# Designing a minibinder against a STAS/SEC14 domain protein

How does a small helical protein grip a surface that mixes bulky aromatic side chains with glycines, which offer only backbone? This is the problem posed by a largely helical site on the STAS/SEC14 domain-containing protein from Croceivirga radicis, where polar and charged groups must also be accommodated.

Target sequence: MLVLKRYIGLIKARSSMAFTINWLDSGVYVNHYGDVWVSDIHKTDNLLYGDERFNSISFQIYDMTGLEKVFEGEKEIKTVVGYDMGATFWKNKMKVAVVSDNNPMVEELYHVYKEGMAHTSWEINLFKTLEEAKSWCGSLKANFLDQ

Starting binder, 75 residues: MVEELLAELLEDEDEEDAFIFLEGFANAVVPIYASRGKDPSEIRKYYNEFQEAADNGDLEKAIKVLEKILEVVKQ

This is the structural model for those sequences.
């Protein structure tokens, strides 16, 4: 707690970055782009879990193809793992797809996340394209960019 | 079942990392509980006890209090 609180306080001073959340019938699409801190991924989890629509989804797609830089690392991803482990208590069946095309920063963090979630009932996979992720999640016909 | 996941986590990680995981876990409980239309004040005192135990570095107490929080949310 104390260590985590100090860490969160240190990272609040960073410049802004962008993500979007698009809720679907059976899932959610989250797009992270530009310069991203791992703590912003934690912020999106906060928004998803606090939304009642989370009760009815079976997949999450995290599109990372627009990332330029990723700040923060392994310790911050472990916080996200803890948060998602808590969520498995309410949703014991979930697919989490990460989309990234050969970005070594994303692949390194993905590996930490997948290992941390290995003991849970959630399925975690990495795809190079959004189409592959949609296929795996069973949502090929969804238009994630349509309003 | 949650106790088993926590015990496995703590066996494989150092204590600082274990607190990171436990805090993430505990912080997920409140927004999910509230999103089910329930009053999170029912668990507030236990959540405060959890934060106090974690601030004091008392891992064993933090785990026991988290187990109490989970018992309340299962009702």
């Amino acid at each position: 707690m104390l260590v985590l609180k100090r860490y969160i306080g240190l990272i609040k001073a960073r410049s802004s970055m962008a993500f979007t959340i698009n809720w679907l019938d059976s899932g959610v699409y989250v797009n992270h782009y530009g310069d991203v801190w791992v703590s912003d991924i934690h912020k999106t989890d906060n928004l998803l879990y606090g939304d009642e629509r989370f009760n009815s989804i079976s997949f999450q797609i995290y599109d990372m193809t627009g990332l330029e830089k990723v700040f923060e690392g392994e310790k911050e991803i472990k916080t996200v793992v803890g948060y998602d482990m808590g969520a498995t208590f309410w949703k014991n069946k979930m697919k989490v797809a990460v989309v990234s095309d050969n970005n070594p920063m994303v692949e390194e963090l993905y590996h930490v996340y997948k290992e941390g979630m290995a003991h849970t009932s959630w399925e975690i996979n990495l795809f190079k394209t959004l189409e592959e992720a949609k296929s795996w999640c069973g949502s090929l016909k969804a238009n994630f960019l349509d309003q | 079942m949650v106790e088993e996941l926590l015990a496995e986590l703590l066996e494989d990680e150092d204590e600082e990392d274990a607190f990171i995981f436990l805090e993430g876990f505990a912080n997920a409980v409140v927004p999910i509980y509230a999103s089910r239309g329930k009053d999170p004040s029912e668990i507030r005192k236990y959540y405060n006890e959890f934060q106090e135990a974690a601030d004091n570095g008392d891992l064993e107490k933090a785990i026991k209090v988290l187990e109490k929080i989970l018992e309340v949310v299962k009702q």

All structures and binding effects here are a prediction model's estimates, and none is measured. Each trial alters the best design so far, initially the starting binder. Changes always refer to binder residues.

## Trial 1: A28R+F50M

A28R+F50M is likely detrimental to binding and is dropped. Binder A28, in helix 2, originally rests against target Y83, while binder F50, in helix 3, has no stable contact. The altered binder cannot be placed with confidence. A long, charged arginine may fit poorly here, though either change could be responsible.

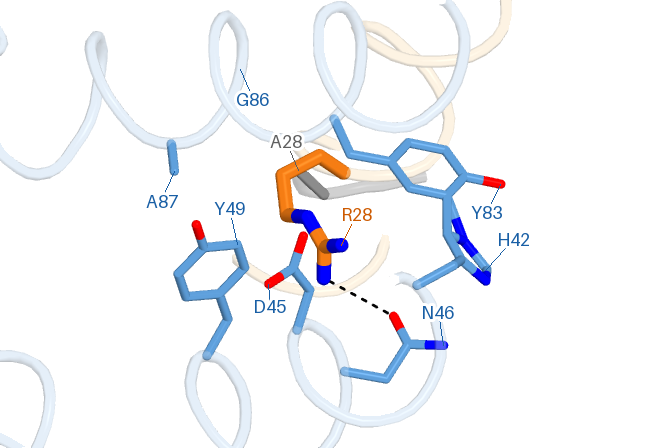
A28R near target Y49 and Y83, with the old side chain gray, the new one orange and target residues blue. Only one of the repeated predictions is pictured each time, with dashes for its possible hydrogen bonds; the text follows the consensus of the predictions, so the two can differ.

## Trial 2: D17E+S35D

According to the prediction, D17E+S35D makes the binder worse at holding the target, so it is discarded. In helix 2, D17 starts with a salt bridge to target K78, and S35 lies against target G50. The variant has no reliable pose, leaving the cause unclear.

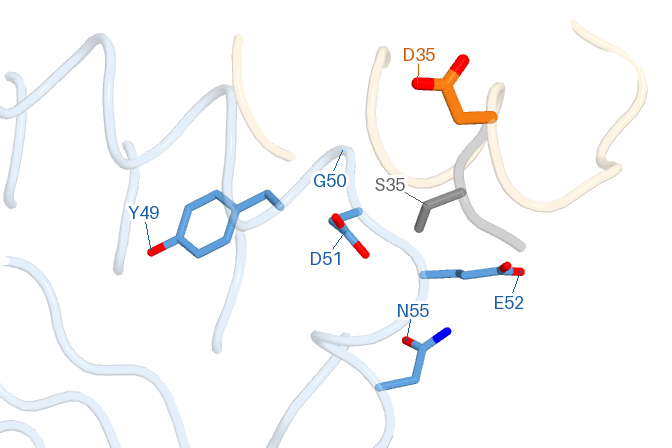
S35D near target G50, D51 and E52.

## Trial 3: F50Y

Per the model, F50Y probably leaves affinity about the same, and it is not kept. Neither ring makes a lasting target contact, which may explain why the added hydroxyl matters little. Binder L5 loses touch with target H119.

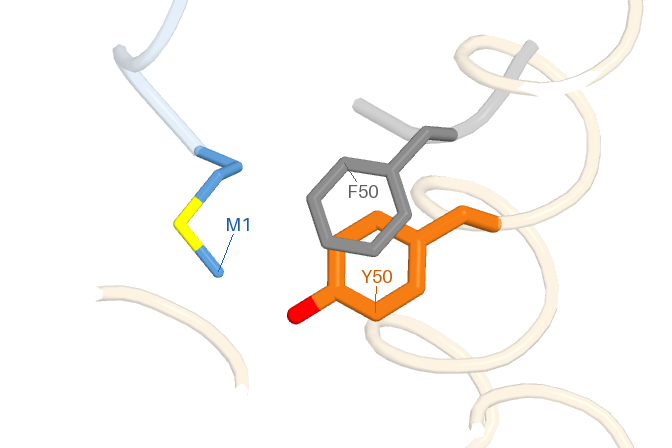
F50Y with target M1.

## Trial 4: E8S+E23K

After E8S+E23K, the binder is expected to hold on about as tightly as the best design so far, which stays. The short serine in helix 1 gives up E8's hydrogen bond to target H119, suggesting that this bond is dispensable. Binder E23 only grazes target M1, and the lysine finds no steady partner.

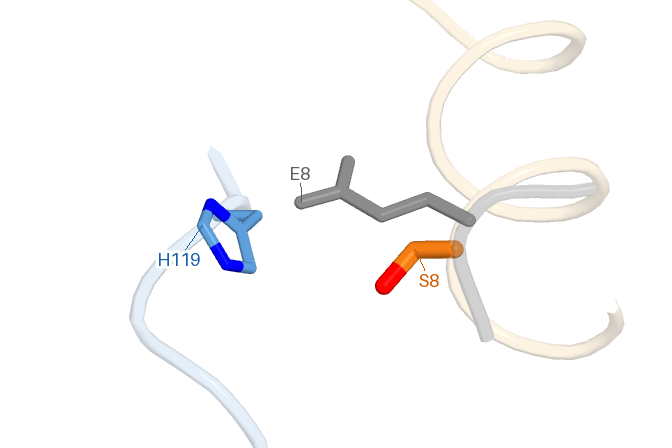
E8S beside target H119.

## Trial 5: P31F

P31F is likely highly beneficial for binding and is carried forward. The proline in helix 2 hardly reaches the target, whereas phenylalanine packs against target N46 and G50. Its flat ring plausibly covers the space left open by glycine, and removing proline may also steady the helix. Binder V29 now meets target G86, and binder R36 trades its contact with target W90 for a hydrogen bond to the target Y49 backbone.

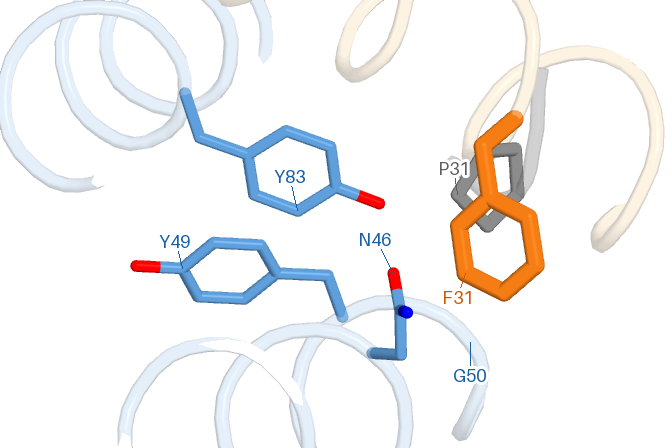
P31F with target N46, Y49, G50 and Y83.

## Trial 6: F25Y

The prediction has F25Y making the binder better at holding the target, and it is kept. Both rings lie against target M85 and G86, with the same backbone hydrogen bond to target G82. Binder V29 gains packing with target F89 and a backbone hydrogen bond to target W90. The hydroxyl shows no partner of its own, so the benefit may come from how helix 2 settles.

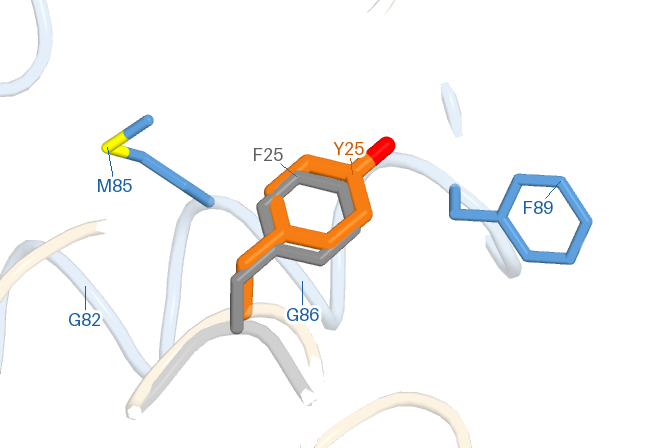
F25Y with target G82, M85, G86 and F89.

## Trial 7: L5Y+G24N

Per the model, L5Y+G24N probably boosts affinity, and both changes are carried forward. In helix 1, L5 touches target M85 and H119, while the larger tyrosine spans target V81, M85 and G116. In helix 2, asparagine packs against target T79 and G82, where glycine made little contact. Fuller packing apparently outweighs the lost salt bridge between binder E13 and target K78, though neither change can be credited alone.

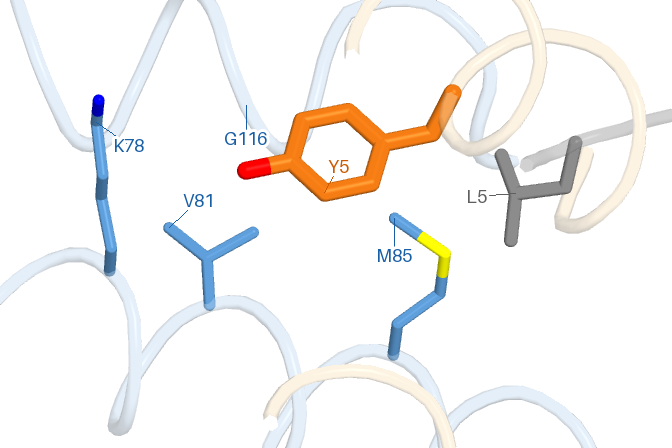
L5Y with target V81, M85 and G116, the old binder laid onto the new pose.

## Trial 8: E4G+R36W

After E4G+R36W, the binder is predicted to hold on more loosely than the best design so far, and the pair is dropped. Binder R36 hydrogen-bonds to target N55 and the backbones of target Y49 and D51. Tryptophan replaces this network with packing on target W90, plausibly a poor trade. Glycine also loses E4's contact with target H119 and may loosen helix 1.

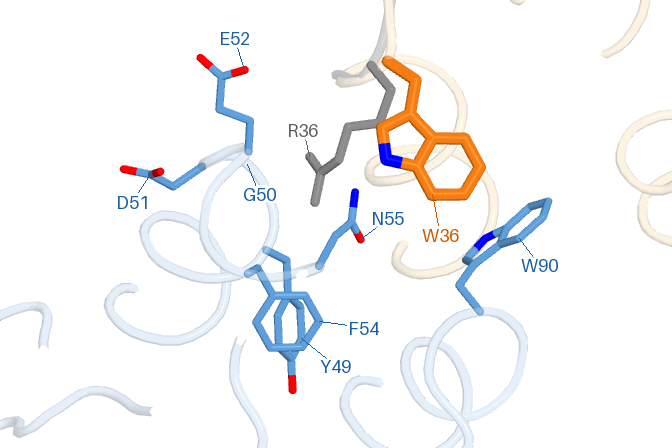
R36W with target Y49, D51, N55 and W90.

## Trial 9: F21Y+F50H

F21Y+F50H is likely detrimental to binding and is not adopted. In helix 2, the ring at position 21 shifts from target G82 and M85 to target K78 and V81, and binder V29 loses hold of target W90. Binder H50 stays off the target, so any effect it has is presumably indirect.

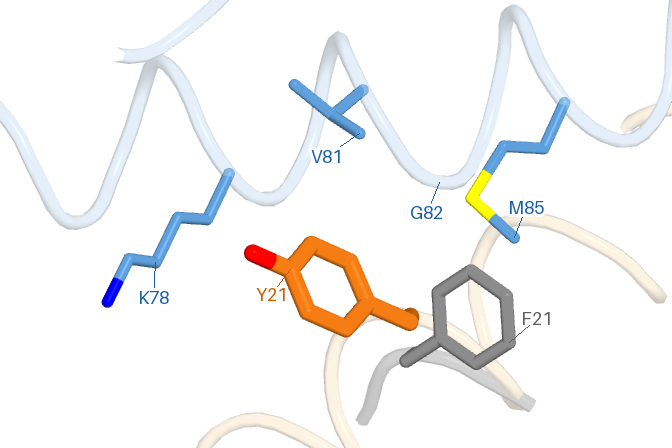
F21Y with target K78, V81, G82 and M85.

## Trial 10: F21Y+A28N

According to the prediction, F21Y+A28N leaves the binder about as good at holding the target, and it is not kept. Binder Y21 shifts as before. Asparagine gives up A28's contact with target G86, but reaches target Y49 and hydrogen-bonds to the target Y83 backbone. Position 28 seems to have room for a modest polar group.

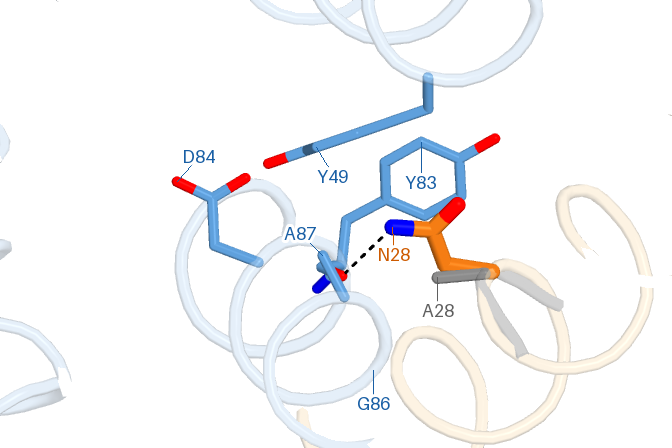
A28N with target Y49, Y83 and G86.

## Trial 11: N27D+V73A

Per the model, N27D+V73A probably does little to affinity, so the best design so far stands. Aspartate keeps N27's packing on target Y83, and alanine in helix 4 keeps V73's contacts with target F89 and W90. Binder N24 gains a hydrogen bond to target H42, without evident benefit.

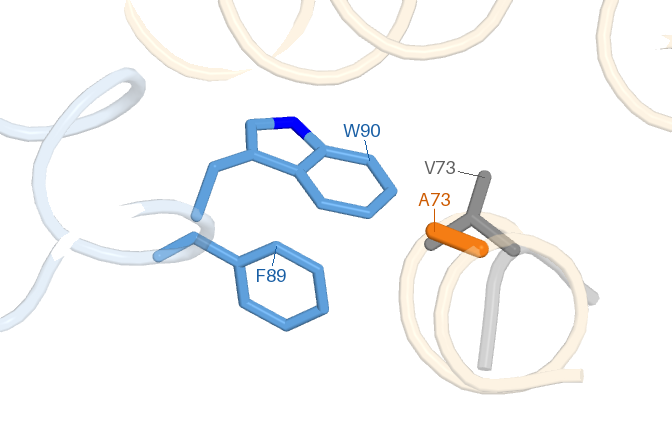
V73A beside target F89 and W90.

## Trial 12: E4D+Y5E

After E4D+Y5E, the binder's modelled grip is looser than that of the best design so far, and the pair is discarded. Aspartate loses E4's contact with target H119. Glutamate gives up Y5's packing on target V81, M85 and G116, and binder F21 also leaves target M85. This largely nonpolar patch probably suits a ring better than a carboxylate.

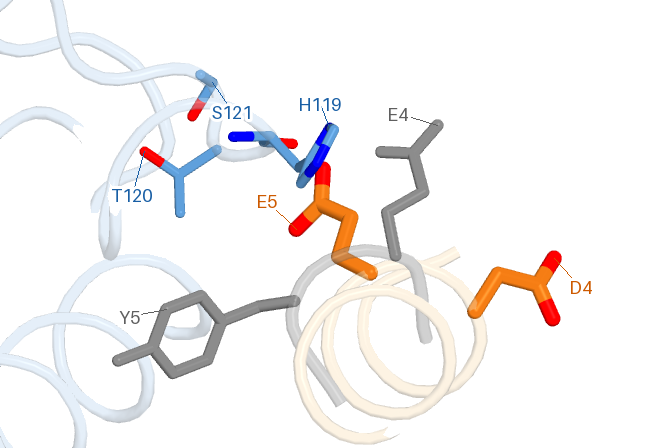
E4D+Y5E near target H119, T120 and S121, the old binder laid onto the new pose.

## Trial 13: E4F+F21Y

E4F+F21Y is likely neutral for binding and is not kept. Phenylalanine loses E4's contact with target H119. Binder Y21 retains target G82 and M85 and adds target K78 and V81, but binder Y5 leaves target M85 and G116. The two rings may compete for one patch. Tyrosine again seems tolerable at position 21, casting some suspicion on F50H in trial 9.

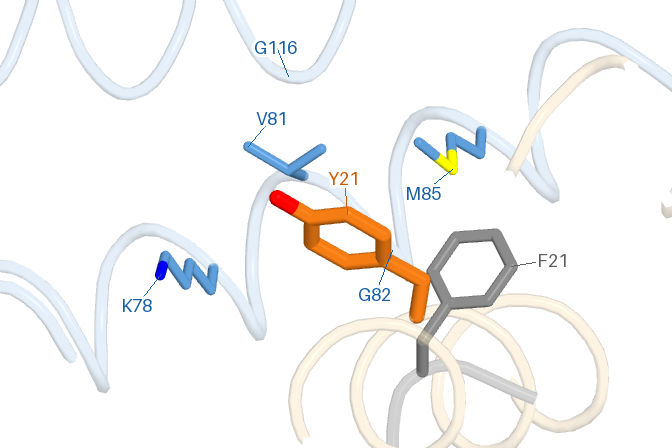
F21Y with target K78, V81, G82 and M85.

## Trial 14: V73A

The prediction finds the binder with V73A alone no better or worse at holding the target, so valine stays. Alanine still touches target F89 and W90, suggesting that a small nonpolar side chain suffices.

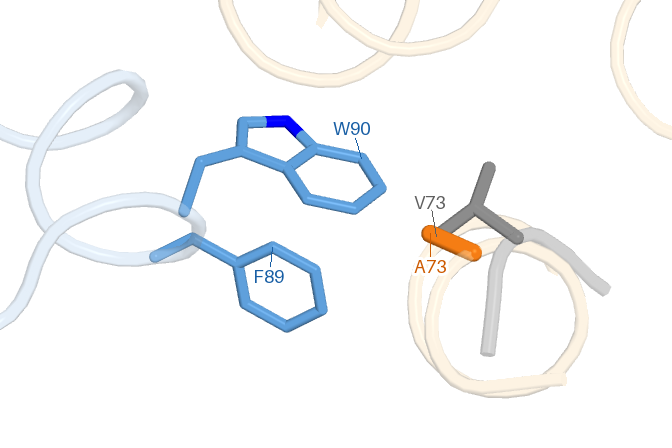
V73A with target F89 and W90.

## Trial 15: Y25T+Y33I

Per the model, Y25T+Y33I probably lowers affinity sharply, and it is dropped. Threonine hydrogen-bonds to the target G82 backbone and still touches target M85, but loses Y25's contact with target G86. Isoleucine, like Y33, meets target W90, while binder V29 loses target F89. The new bonding apparently cannot replace two broad rings, and both β-branched residues may strain helix 2.

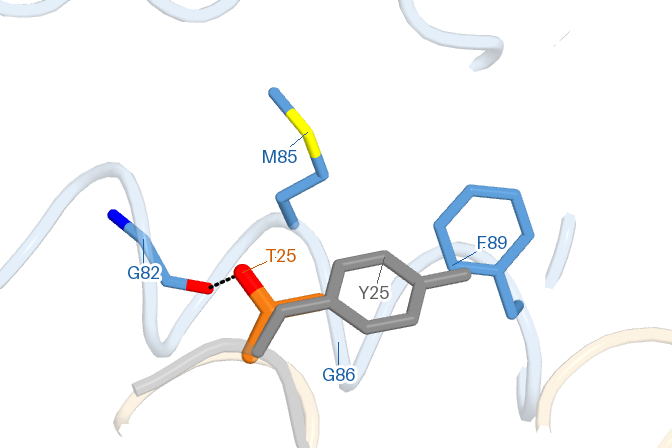
Y25T with target G82, M85, G86 and F89.

## Trial 16: S35N+E52K

After S35N+E52K, the binder is expected to hold on more loosely than the best design so far, which stays. Asparagine adds hydrogen bonds to the backbones of target Y49 and G50, but binder R36 loses its bonds to target Y49 and D51. The larger neighbor may displace the arginine. Binder position 52, in helix 3, has no stable contact with either charge.

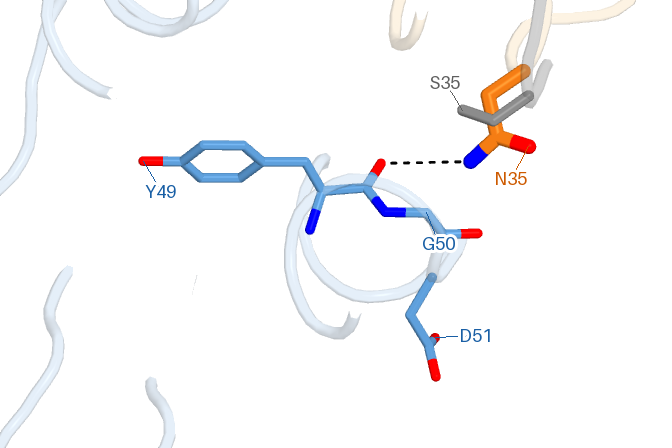
S35N with target Y49, G50 and D51.

## Trial 17: M1S+N24S

M1S+N24S is likely detrimental to binding and is discarded. Binder M1 only brushes the target, whereas S1 makes a backbone hydrogen bond with target H119. Binder S24 keeps N24's packing partners and hydrogen-bonds to the backbones of target T79 and Y83. These contacts do not explain the decline.

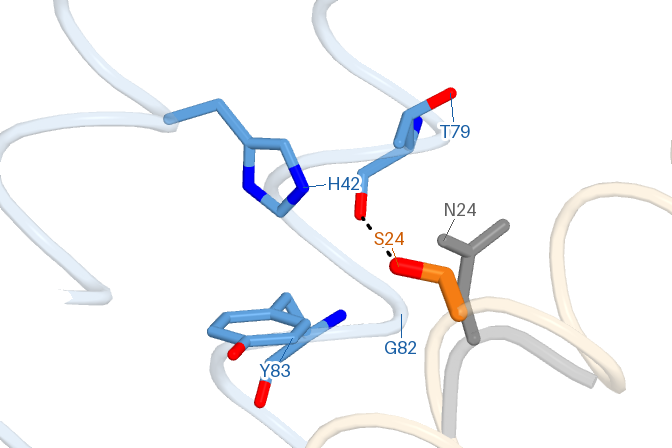
N24S with target T79, G82 and Y83.

## Trial 18: I32R+S35R

According to the prediction, I32R+S35R makes the binder far worse at holding the target, and it is dropped. Binder I32 nestles among target Y49, A87 and W90. Arginine keeps only the W90 packing, while hydrogen-bonding to target N55 and the Y49 backbone. Binder R35 bonds to the target G50 backbone, but binder R36 loses its bond to target Y49. Lost nonpolar packing and crowded positive charges are plausible causes.

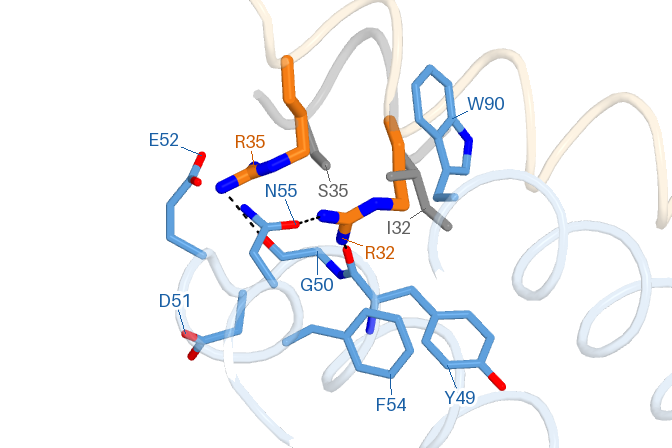
I32R+S35R with target Y49, G50, N55 and W90.

## The final design

The best design overall comes from trial 7 and carries L5Y+G24N+F25Y+P31F. It is predicted to bind far better than the starting binder, with a confidently modelled interface.

Final sequence: MVEEYLAELLEDEDEEDAFIFLENYANAVVFIYASRGKDPSEIRKYYNEFQEAADNGDLEKAIKVLEKILEVVKQ

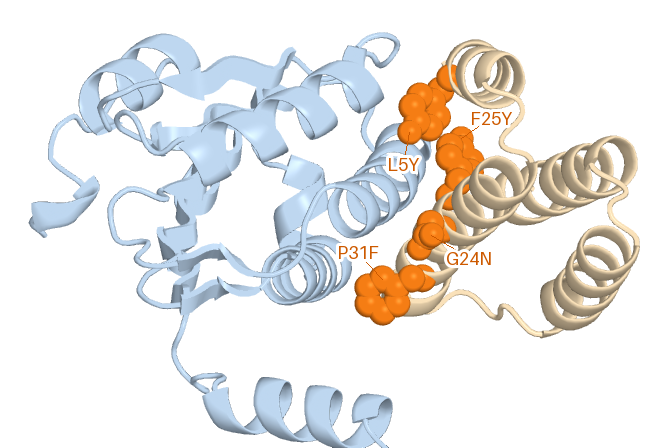
The final complex, with the target pale blue, the binder pale orange and the side chains that differ from the start as orange spheres.

## What this target wants

The predictions favor a helix that lays aromatic rings over the target's glycines. The clearest cases are binder F31 on target N46 and G50, and binder Y25 on target M85 and G86. Binder Y5 and N24, favored as a pair, extend the packing alongside F21.

Around target Y49, A87, F89 and W90, the modelled interface relies on hydrophobic binder residues V29, I32 and Y33, supported by L70 and V73. At the polar edge, it favors R36 bonding to target backbone and N55, with a small serine at binder position 35. Binder positions 8, 27 and 73 appear more forgiving.

The changes to avoid, all inferred from paired trials, are charges at binder positions 5, 28 and 32, smaller replacements for the rings at 25 and 33, and larger residues at 35. Extra hydrogen bonds bring no predicted gain when they cost packing or disturb binder R36.